# Fitting a minibinder to a ubiquitin-like domain-containing protein

The surface we will look at is a largely hydrophobic patch of strands and loops on a ubiquitin-like domain-containing protein from Glomeraceae. An 84-residue minibinder covered it with its third and fourth helices.

Here is the target: MANITLNCVIIPTGGFIGIPINDVNLTVTIPLGNTVRNLHTQIQQQLPQQFRNVPFYLRALRPGLVNYVAMRQGGLISDYFDGNPTAGVCHVLIEHDVYGYYD

And here is the starting binder: MKEKLDEFLKGLKENHQEAYKVADKAAKKFMKKFNKGEATPEEKEEFIDTLADSLVAFIVVTEDLPAQLKMASLFSDMLKEIAN

The two are predicted to dock like this:
Amino acid sequence: MANITLNCVIIPTGGFIGIPINDVNLTVTIPLGNTVRNLHTQIQQQLPQQFRNVPFYLRALRPGLVNYVAMRQGGLISDYFDGNPTAGVCHVLIEHDVYGYYD
Amino acid sequence: MKEKLDEFLKGLKENHQEAYKVADKAAKKFMKKFNKGEATPEEKEEFIDTLADSLVAFIVVTEDLPAQLKMASLFSDMLKEIAN
Repeated sequence: MANITLNCVIIPTGGFIGIPINDVNLTVTIPLGNTVRNLHTQIQQQLPQQFRNVPFYLRALRPGLVNYVAMRQGGLISDYFDGNPTAGVCHVLIEHDVYGYYD
Repeated sequence: MKEKLDEFLKGLKENHQEAYKVADKAAKKFMKKFNKGEATPEEKEEFIDTLADSLVAFIVVTEDLPAQLKMASLFSDMLKEIAN
């Protein structure tokens, strides 16, 4: 079971307004065979206490494409990434889920 | 506020012309009211949303995490000034 390391960036709007800039970039190491729901939980646990109840969704920024894709909760991380992506770039956007839509 | 906005817009202009055009137009309109103390909460939220969309566009096209985080920092600082 291979692990993947993902650079995640919080867009500091909505419920994330006021988040310290040092907390905007999160690095998560997680098995490729885990679900997006597992990734969501790990991100949530890394949030500062005051922001842990902010609902959020995730979008994957896939290398070599200028598109990003909403990550579905029941999907596998391997559905969006083939292995460790290029270091030094954002892989996952974290955005306040204003309407509570998440798959 | 103006200095951070100009730096943010410069980053967009250099990296994402279409996002720059949208943000610059919104900034000119918003800053007129903001400088007079006349921006409503709704106008502040609309401008913040525009800047957030621009930040996301920047992140998508740049593939440069340090630059992305610098832009996010400018955005966060601007939000604090808009709220105050």

On the binder's helix 3, Leu55 and Val56 rested on target Ile11, Val56 and Val60 on target Tyr68, and Ile59 on target Cys90 and Leu93. Helix 4 ran from the target loop around Gly88 to the one carrying Pro12 and Ile17.

Each mutant was made from, and compared with, the best design so far, which I will call the template. Every rise, fall or lack of change I describe was a computational estimate rather than a measurement, as was every structure.

## Ser76 to Ala

For Ser76 to Ala, the predicted outcome was essentially no change in affinity. On helix 4, the serine had only grazed target Pro12 and Ile19, and alanine grazed Pro12 and Ile21. The hydroxyl apparently contributed little in this setting, and the starting design remained the template.

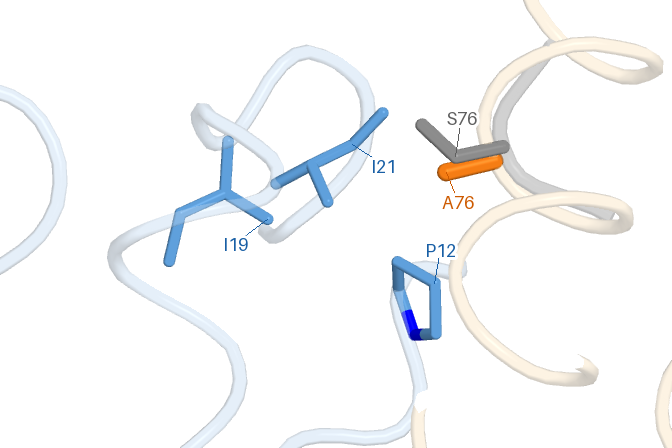
Ser76 to Ala, with the old side chain in gray, the new one in orange, and target Pro12, Ile19 and Ile21 in blue. These views use one predicted model apiece and draw its polar contacts as dashes; the text follows the consensus of the predictions, so the two can differ.

## Leu55 to Phe and Leu79 to Arg

Leu55 to Phe with Leu79 to Arg was predicted to weaken binding. The leucines had lain against target Ile11 and Ile17, respectively. The mutant could not be placed reliably, so I can only suggest that the ring was too bulky, or the charge unwelcome beside an isoleucine. Neither substitution was kept.

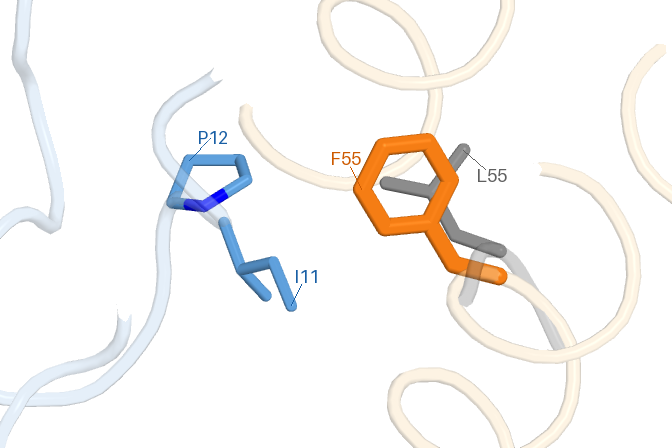
Leu55 to Phe, with target Ile11 and Pro12.

## Ile59 to Gln and Phe75 to Arg

The computed outcome of Ile59 to Gln and Phe75 to Arg was a large loss of target engagement. Ile59 had covered target Cys90 and Leu93, and Phe75 had covered Pro12 and Thr13. No dependable pose emerged, and the pair was dropped. Burying polar groups without partners is costly, which could explain trouble at either site.

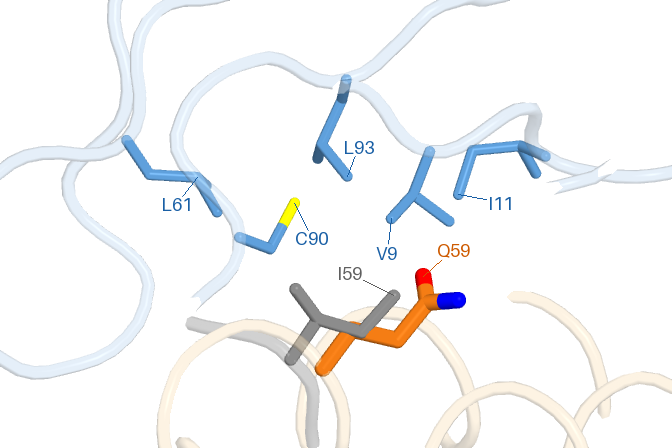
Ile59 to Gln among target Val9, Ile11, Leu61, Cys90 and Leu93.

## Gln68 to Phe and Ala72 to Lys

Bearing Gln68 to Phe and Ala72 to Lys, the binder was expected to bind far less strongly. On helix 4, Gln68 had hydrogen-bonded to the backbone of target Cys90, while Ala72 had brushed target Pro12 and Ile21. Phenylalanine cannot make that bond, and lysine may have lacked room, although the new contacts were uncertain. The template stood.

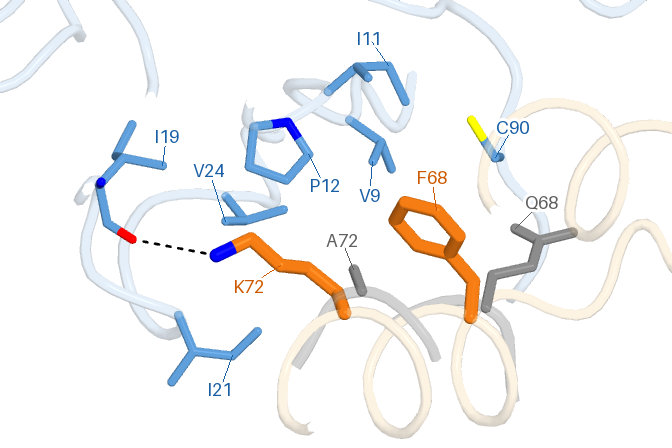
Gln68 to Phe and Ala72 to Lys, with target residues including Pro12, Ile21 and Cys90.

## Leu65 to Ser and Ser76 to Asn

Basically, Leu65 to Ser with Ser76 to Asn pushed predicted binding sharply downward. Leu65, early in helix 4, had nestled against target Asn7, Gly88, Val89 and Cys90, its backbone hydrogen-bonded to that of Gly88. Ser76 had made only glancing contact, so the missing leucine was the likelier cause. The mutant had no trustworthy pose and was set aside.

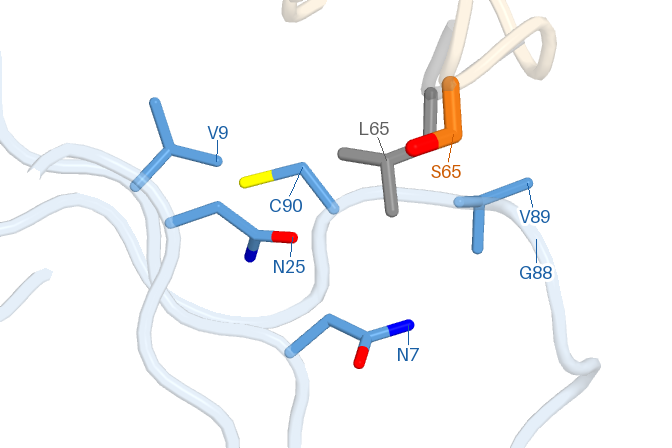
Leu65 to Ser laid onto the template's pose, with target Asn7, Val9, Asn25 and Gly88 through Cys90.

## Ile59 to Phe and Leu65 to Val

Next came Ile59 to Phe with Leu65 to Val, and predicted affinity worsened greatly. Both original residues had touched target Cys90, and where their replacements sat was unclear. Since both sites stayed hydrophobic, I infer that shape mattered too, at one or both. The pair was discarded.

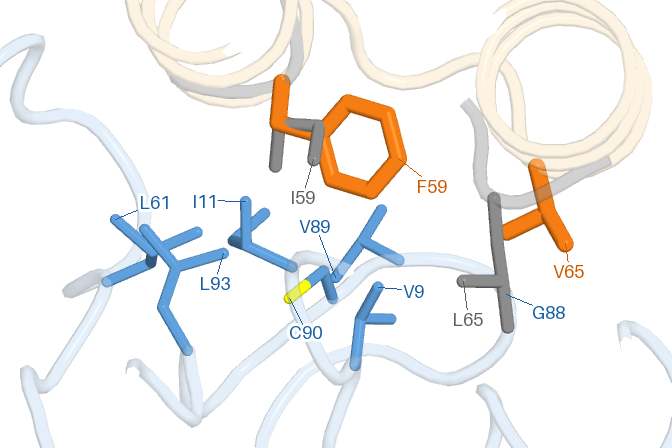
Ile59 to Phe and Leu65 to Val laid onto the template's pose, with target residues including Val89, Cys90 and Leu93.

## Ile48 to Glu and Leu65 to Lys

For Ile48 to Glu with Leu65 to Lys, the prediction was a loss of affinity. Ile48, on helix 3, had made no steady target contact, whereas Leu65 had fitted against the target's Gly88 loop. A charge probably suited that niche poorly, but there was no reliable pose to check. Neither substitution went forward.

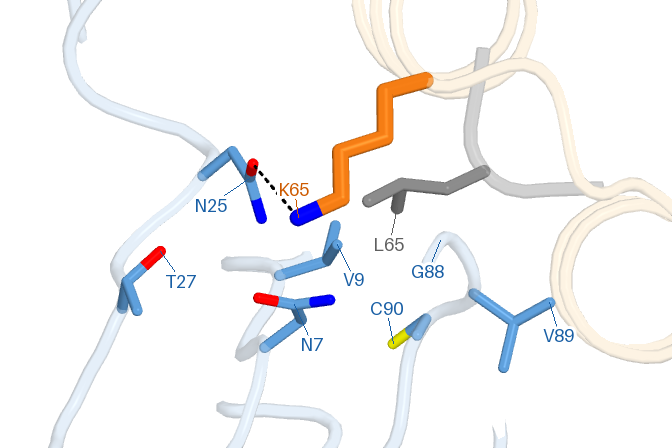
Leu65 to Lys, with target Asn7, Val9, Asn25, Thr27 and Gly88 through Cys90.

## Ile48 to Val and Leu55 to Val

Ile48 to Val with Leu55 to Val had no appreciable effect on modelled binding. Val48 just reached target Thr13, while Val55 kept only a trace of leucine's contact with target Ile11. Full packing at position 55 therefore seemed dispensable, and the template was unchanged.

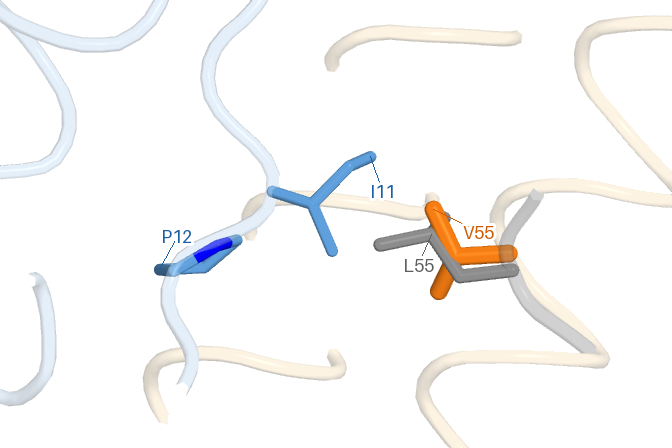
Leu55 to Val beside target Ile11 and Pro12.

## Leu69 to Val

The computed outcome of Leu69 to Val was no real change in target engagement. This helix 4 position lost target Val9 but kept Asn25. Elsewhere, binder Ser76, Leu79 and Lys80 gained packing against target Pro12, Thr13 and Gly18, respectively, perhaps offsetting the loss. The template retained leucine.

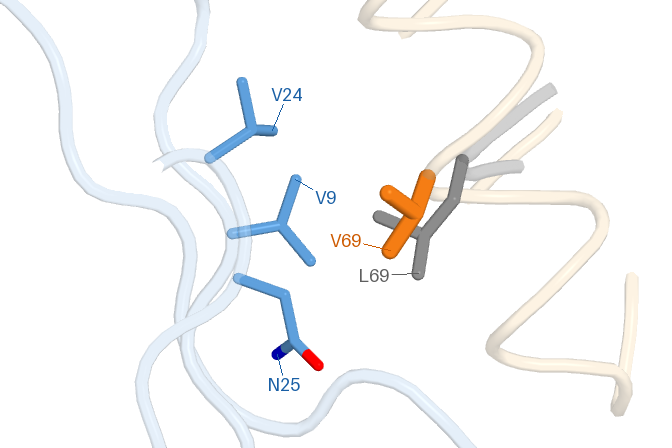
Leu69 to Val, with target Val9, Val24 and Asn25.

## Leu65 to Ser

Bearing Leu65 to Ser alone, the binder was predicted to hold the target far less strongly. It could not be confidently positioned and was not kept. Here we learn that this substitution was damaging without any change at position 76. Serine can still make a backbone hydrogen bond, so it presumably lacked the nonpolar bulk that had seated leucine between target Asn7 and the Gly88 loop.

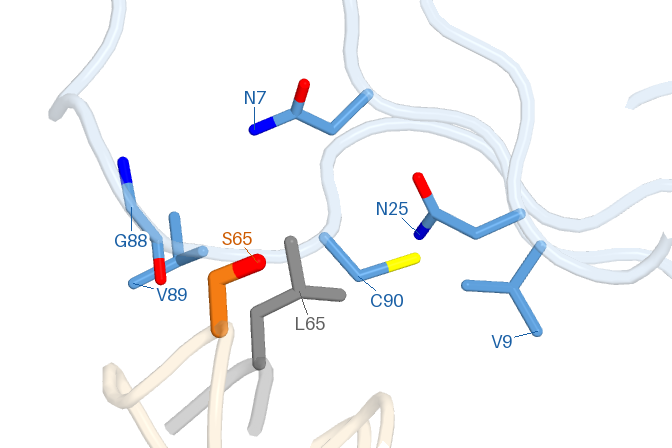
Leu65 to Ser, with target Asn7, Val9, Asn25 and Gly88 through Cys90.

## Leu69 to Met

Leu69 to Met basically moved predicted binding nowhere. Methionine kept target Asn25 and traded Val9 for Ile21 and Val24. A flexible chain seemingly exchanged one hydrophobic resting place for a comparable one, and the template stayed as it was.

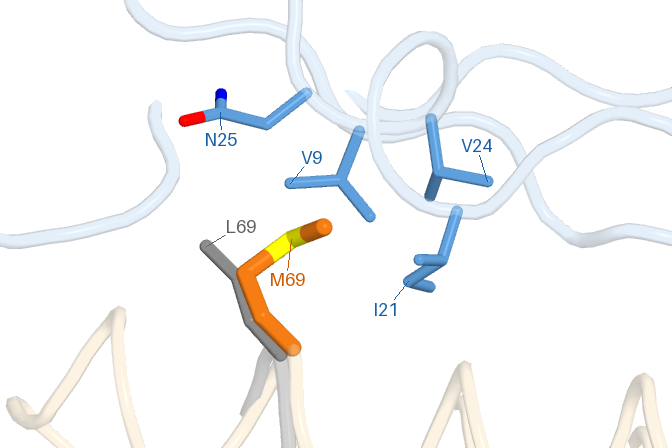
Leu69 to Met among target Val9, Ile21, Val24 and Asn25.

## Asp64 to Ser and Leu65 to Phe

Then came Asp64 to Ser with Leu65 to Phe, and computed affinity worsened. Asp64, in the binder loop before helix 4, had only skimmed target Gly88 and Val89. With the new pose unresolved, my inference is that a rigid ring fitted leucine's niche poorly, though the loop substitution may have contributed. Both were dropped.

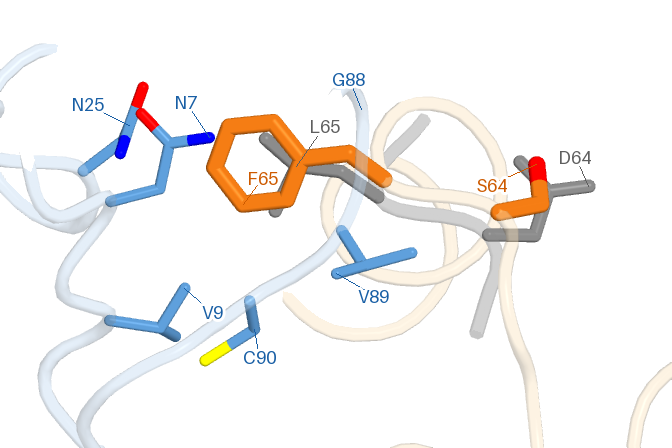
Asp64 to Ser and Leu65 to Phe, with target Asn7, Val9, Asn25 and Gly88 through Cys90.

## Val56 to Leu

For Val56 to Leu, the predicted outcome was a loss of affinity. Valine had sat snugly against target Ile11 and Tyr68, whereas leucine made only faint contact with Tyr68, Leu93 and Glu95. Moving the branch one carbon farther from the backbone apparently spoiled the fit despite the added bulk. Valine stayed in the template.

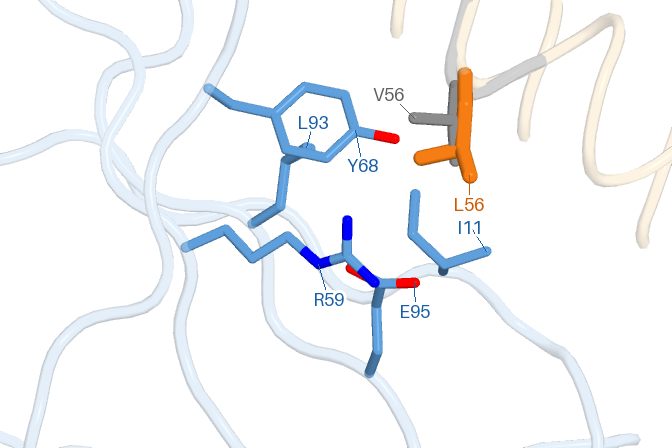
Val56 to Leu, with target Ile11, Arg59, Tyr68, Leu93 and Glu95.

## Val60 to Thr and Asp64 to Asn

Val60 to Thr with Asp64 to Asn had essentially no effect on predicted binding. Position 60 shifted from target Tyr68 to Val66, and Asn64 skimmed target Gly88 and Val89 as aspartate had. Both substitutions roughly preserved shape, which may be why they were tolerated. Neither was adopted.

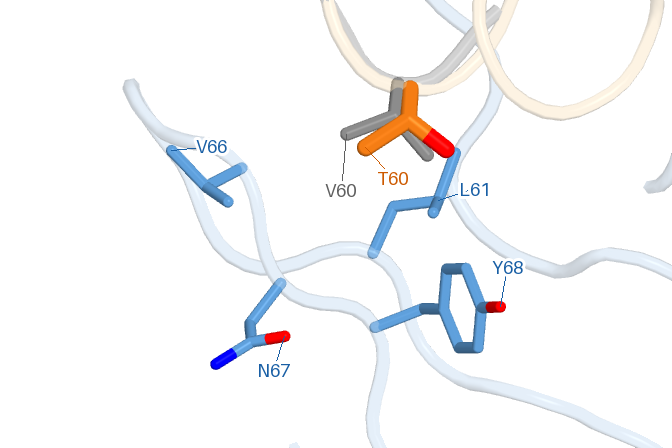
Val60 to Thr, with target Leu61, Val66, Asn67 and Tyr68.

## Ile59 to Tyr

The modelled outcome of Ile59 to Tyr was a loss of target engagement. Isoleucine had packed against target Cys90 and Leu93, while the tyrosine mutant gave no credible pose and was left behind. Together with the earlier pairs containing glutamine and phenylalanine, this suggested a site suited to a compact aliphatic side chain.

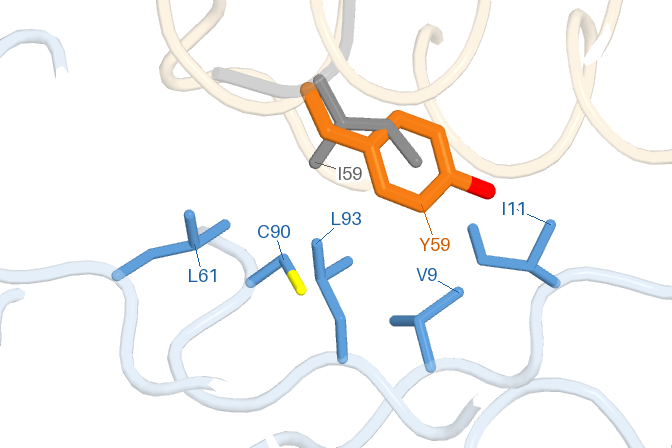
Ile59 to Tyr among target Val9, Ile11, Leu61, Cys90 and Leu93.

## Val56 to Ile and Phe75 to Val

Bearing Val56 to Ile and Phe75 to Val, the binder was predicted to bind more strongly, and this mutant became the template. Ile56 kept target Ile11 and Tyr68 and added Leu93. Unlike leucine, isoleucine extends valine while preserving its branch point, which may explain the fit.

Val75 only grazed target Pro12, yet binder Ile48 and Leu79 gained packing on target Thr13, and Ser76 on Pro12. Perhaps removing the ring let its neighbors settle closer, but I cannot credit either substitution alone.

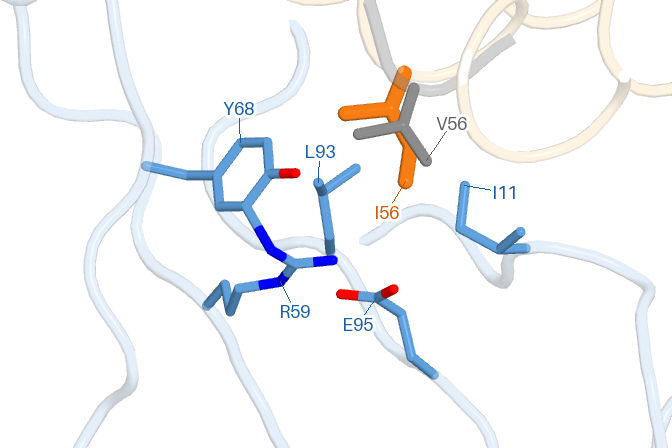
Val56 to Ile, with target Ile11, Arg59, Tyr68, Leu93 and Glu95.

## Leu69 to Phe

Basically, Leu69 to Phe pushed computed binding downward. Phenylalanine touched target Val9 and Asn25 just as leucine had, and binder Asp77 even gained packing on target Ile21, so the contacts did not explain the loss. The template kept leucine.

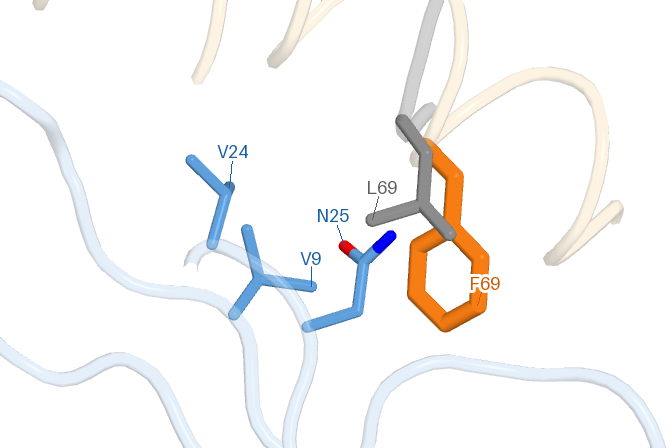
Leu69 to Phe beside target Val9, Val24 and Asn25.

## Ala52 to Gly

Next came Ala52 to Gly, and predicted affinity improved. This helix 3 position lightly touched target Ile11 and Thr13 both before and after, while binder Glu63 lost its packing on target Val89. Removing a methyl group might have eased the helix's approach, but the contacts offered no clear reason. Gly52 joined the template.

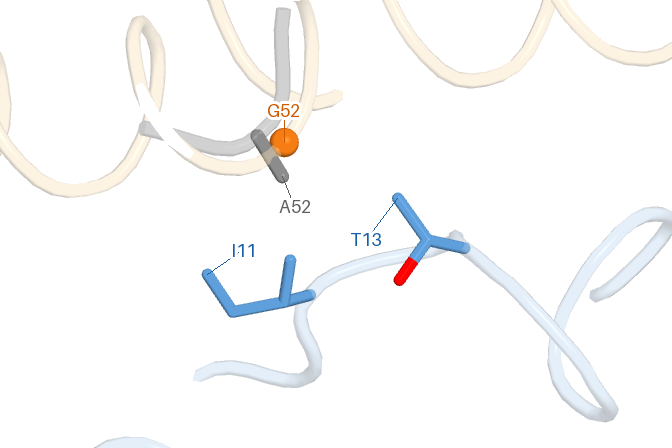
Ala52 to Gly, with target Ile11 and Thr13.

## Asp77 to Gln and Leu79 to Thr

For Asp77 to Gln with Leu79 to Thr, the predicted outcome was a large gain of affinity, and both helix 4 substitutions were carried forward. Gln77 only brushed target Ile21, as aspartate had. Thr79 exchanged leucine's packing on target Thr13 and Ile17 for a hydrogen bond to the backbone of Pro12.

Meanwhile, binder Ser76 gained a hydrogen bond to the backbone of target Ile19, binder Ala83 settled on target Ile17, and binder Leu69 lost target Val9. Pairing small hydroxyl side chains with the loop's backbone plausibly drove the gain, although the two substitutions were never separated.

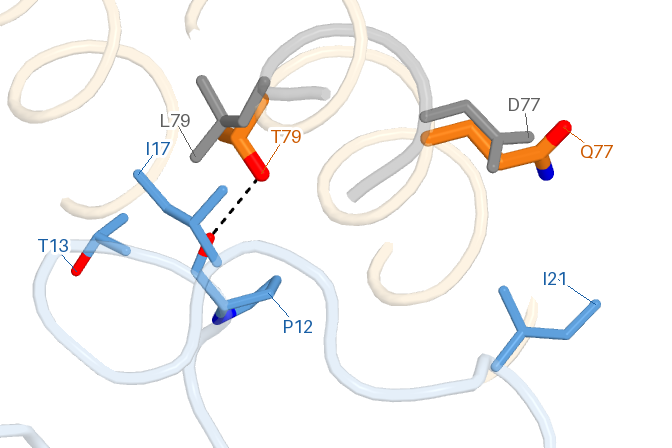
Asp77 to Gln and Leu79 to Thr, with target Pro12, Thr13, Ile17 and Ile21.

## The substitutions together

That mutant was the best overall, with predicted binding far above the start and a confidently modelled interface. It carried Ala52 to Gly, Val56 to Ile, Phe75 to Val, Asp77 to Gln and Leu79 to Thr.

Here is its sequence: MKEKLDEFLKGLKENHQEAYKVADKAAKKFMKKFNKGEATPEEKEEFIDTLGDSLIAFIVVTEDLPAQLKMASLVSQMTKEIAN

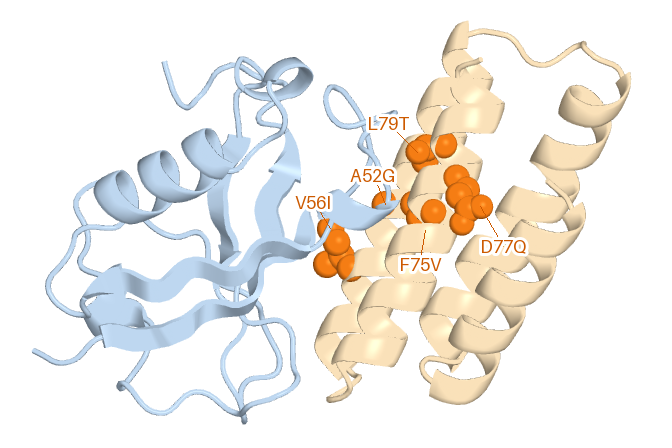
The whole final complex, with the target in pale blue, the binder in pale orange, and side chains that differ from the start as orange spheres.

So what did this target want from a binder? The predictions favored a closely fitted aliphatic center, with Leu65 against the target's Gly88 loop, Ile59 on target Cys90 and Leu93, and a beta-branched residue at 56, isoleucine in the best design, on target Ile11, Tyr68 and Leu93.

Around that center, they favored polar side chains able to reach the target's backbone: Gln68 to Cys90, Ser76 to Ile19, and Thr79, which arrived with Gln77, to Pro12. They also favored glycine at 52 and, alongside Ile56, valine at 75. Binder positions 48, 55, 60, 64 and 69 tolerated conservative substitutions.

The same predictions argued against serine at 65, leucine at 56, and aromatic rings at 59 or 69. More tentatively, because the evidence came from paired substitutions, they argued against other replacements for Leu65 and against introducing charges on the binder's hydrophobic contact face.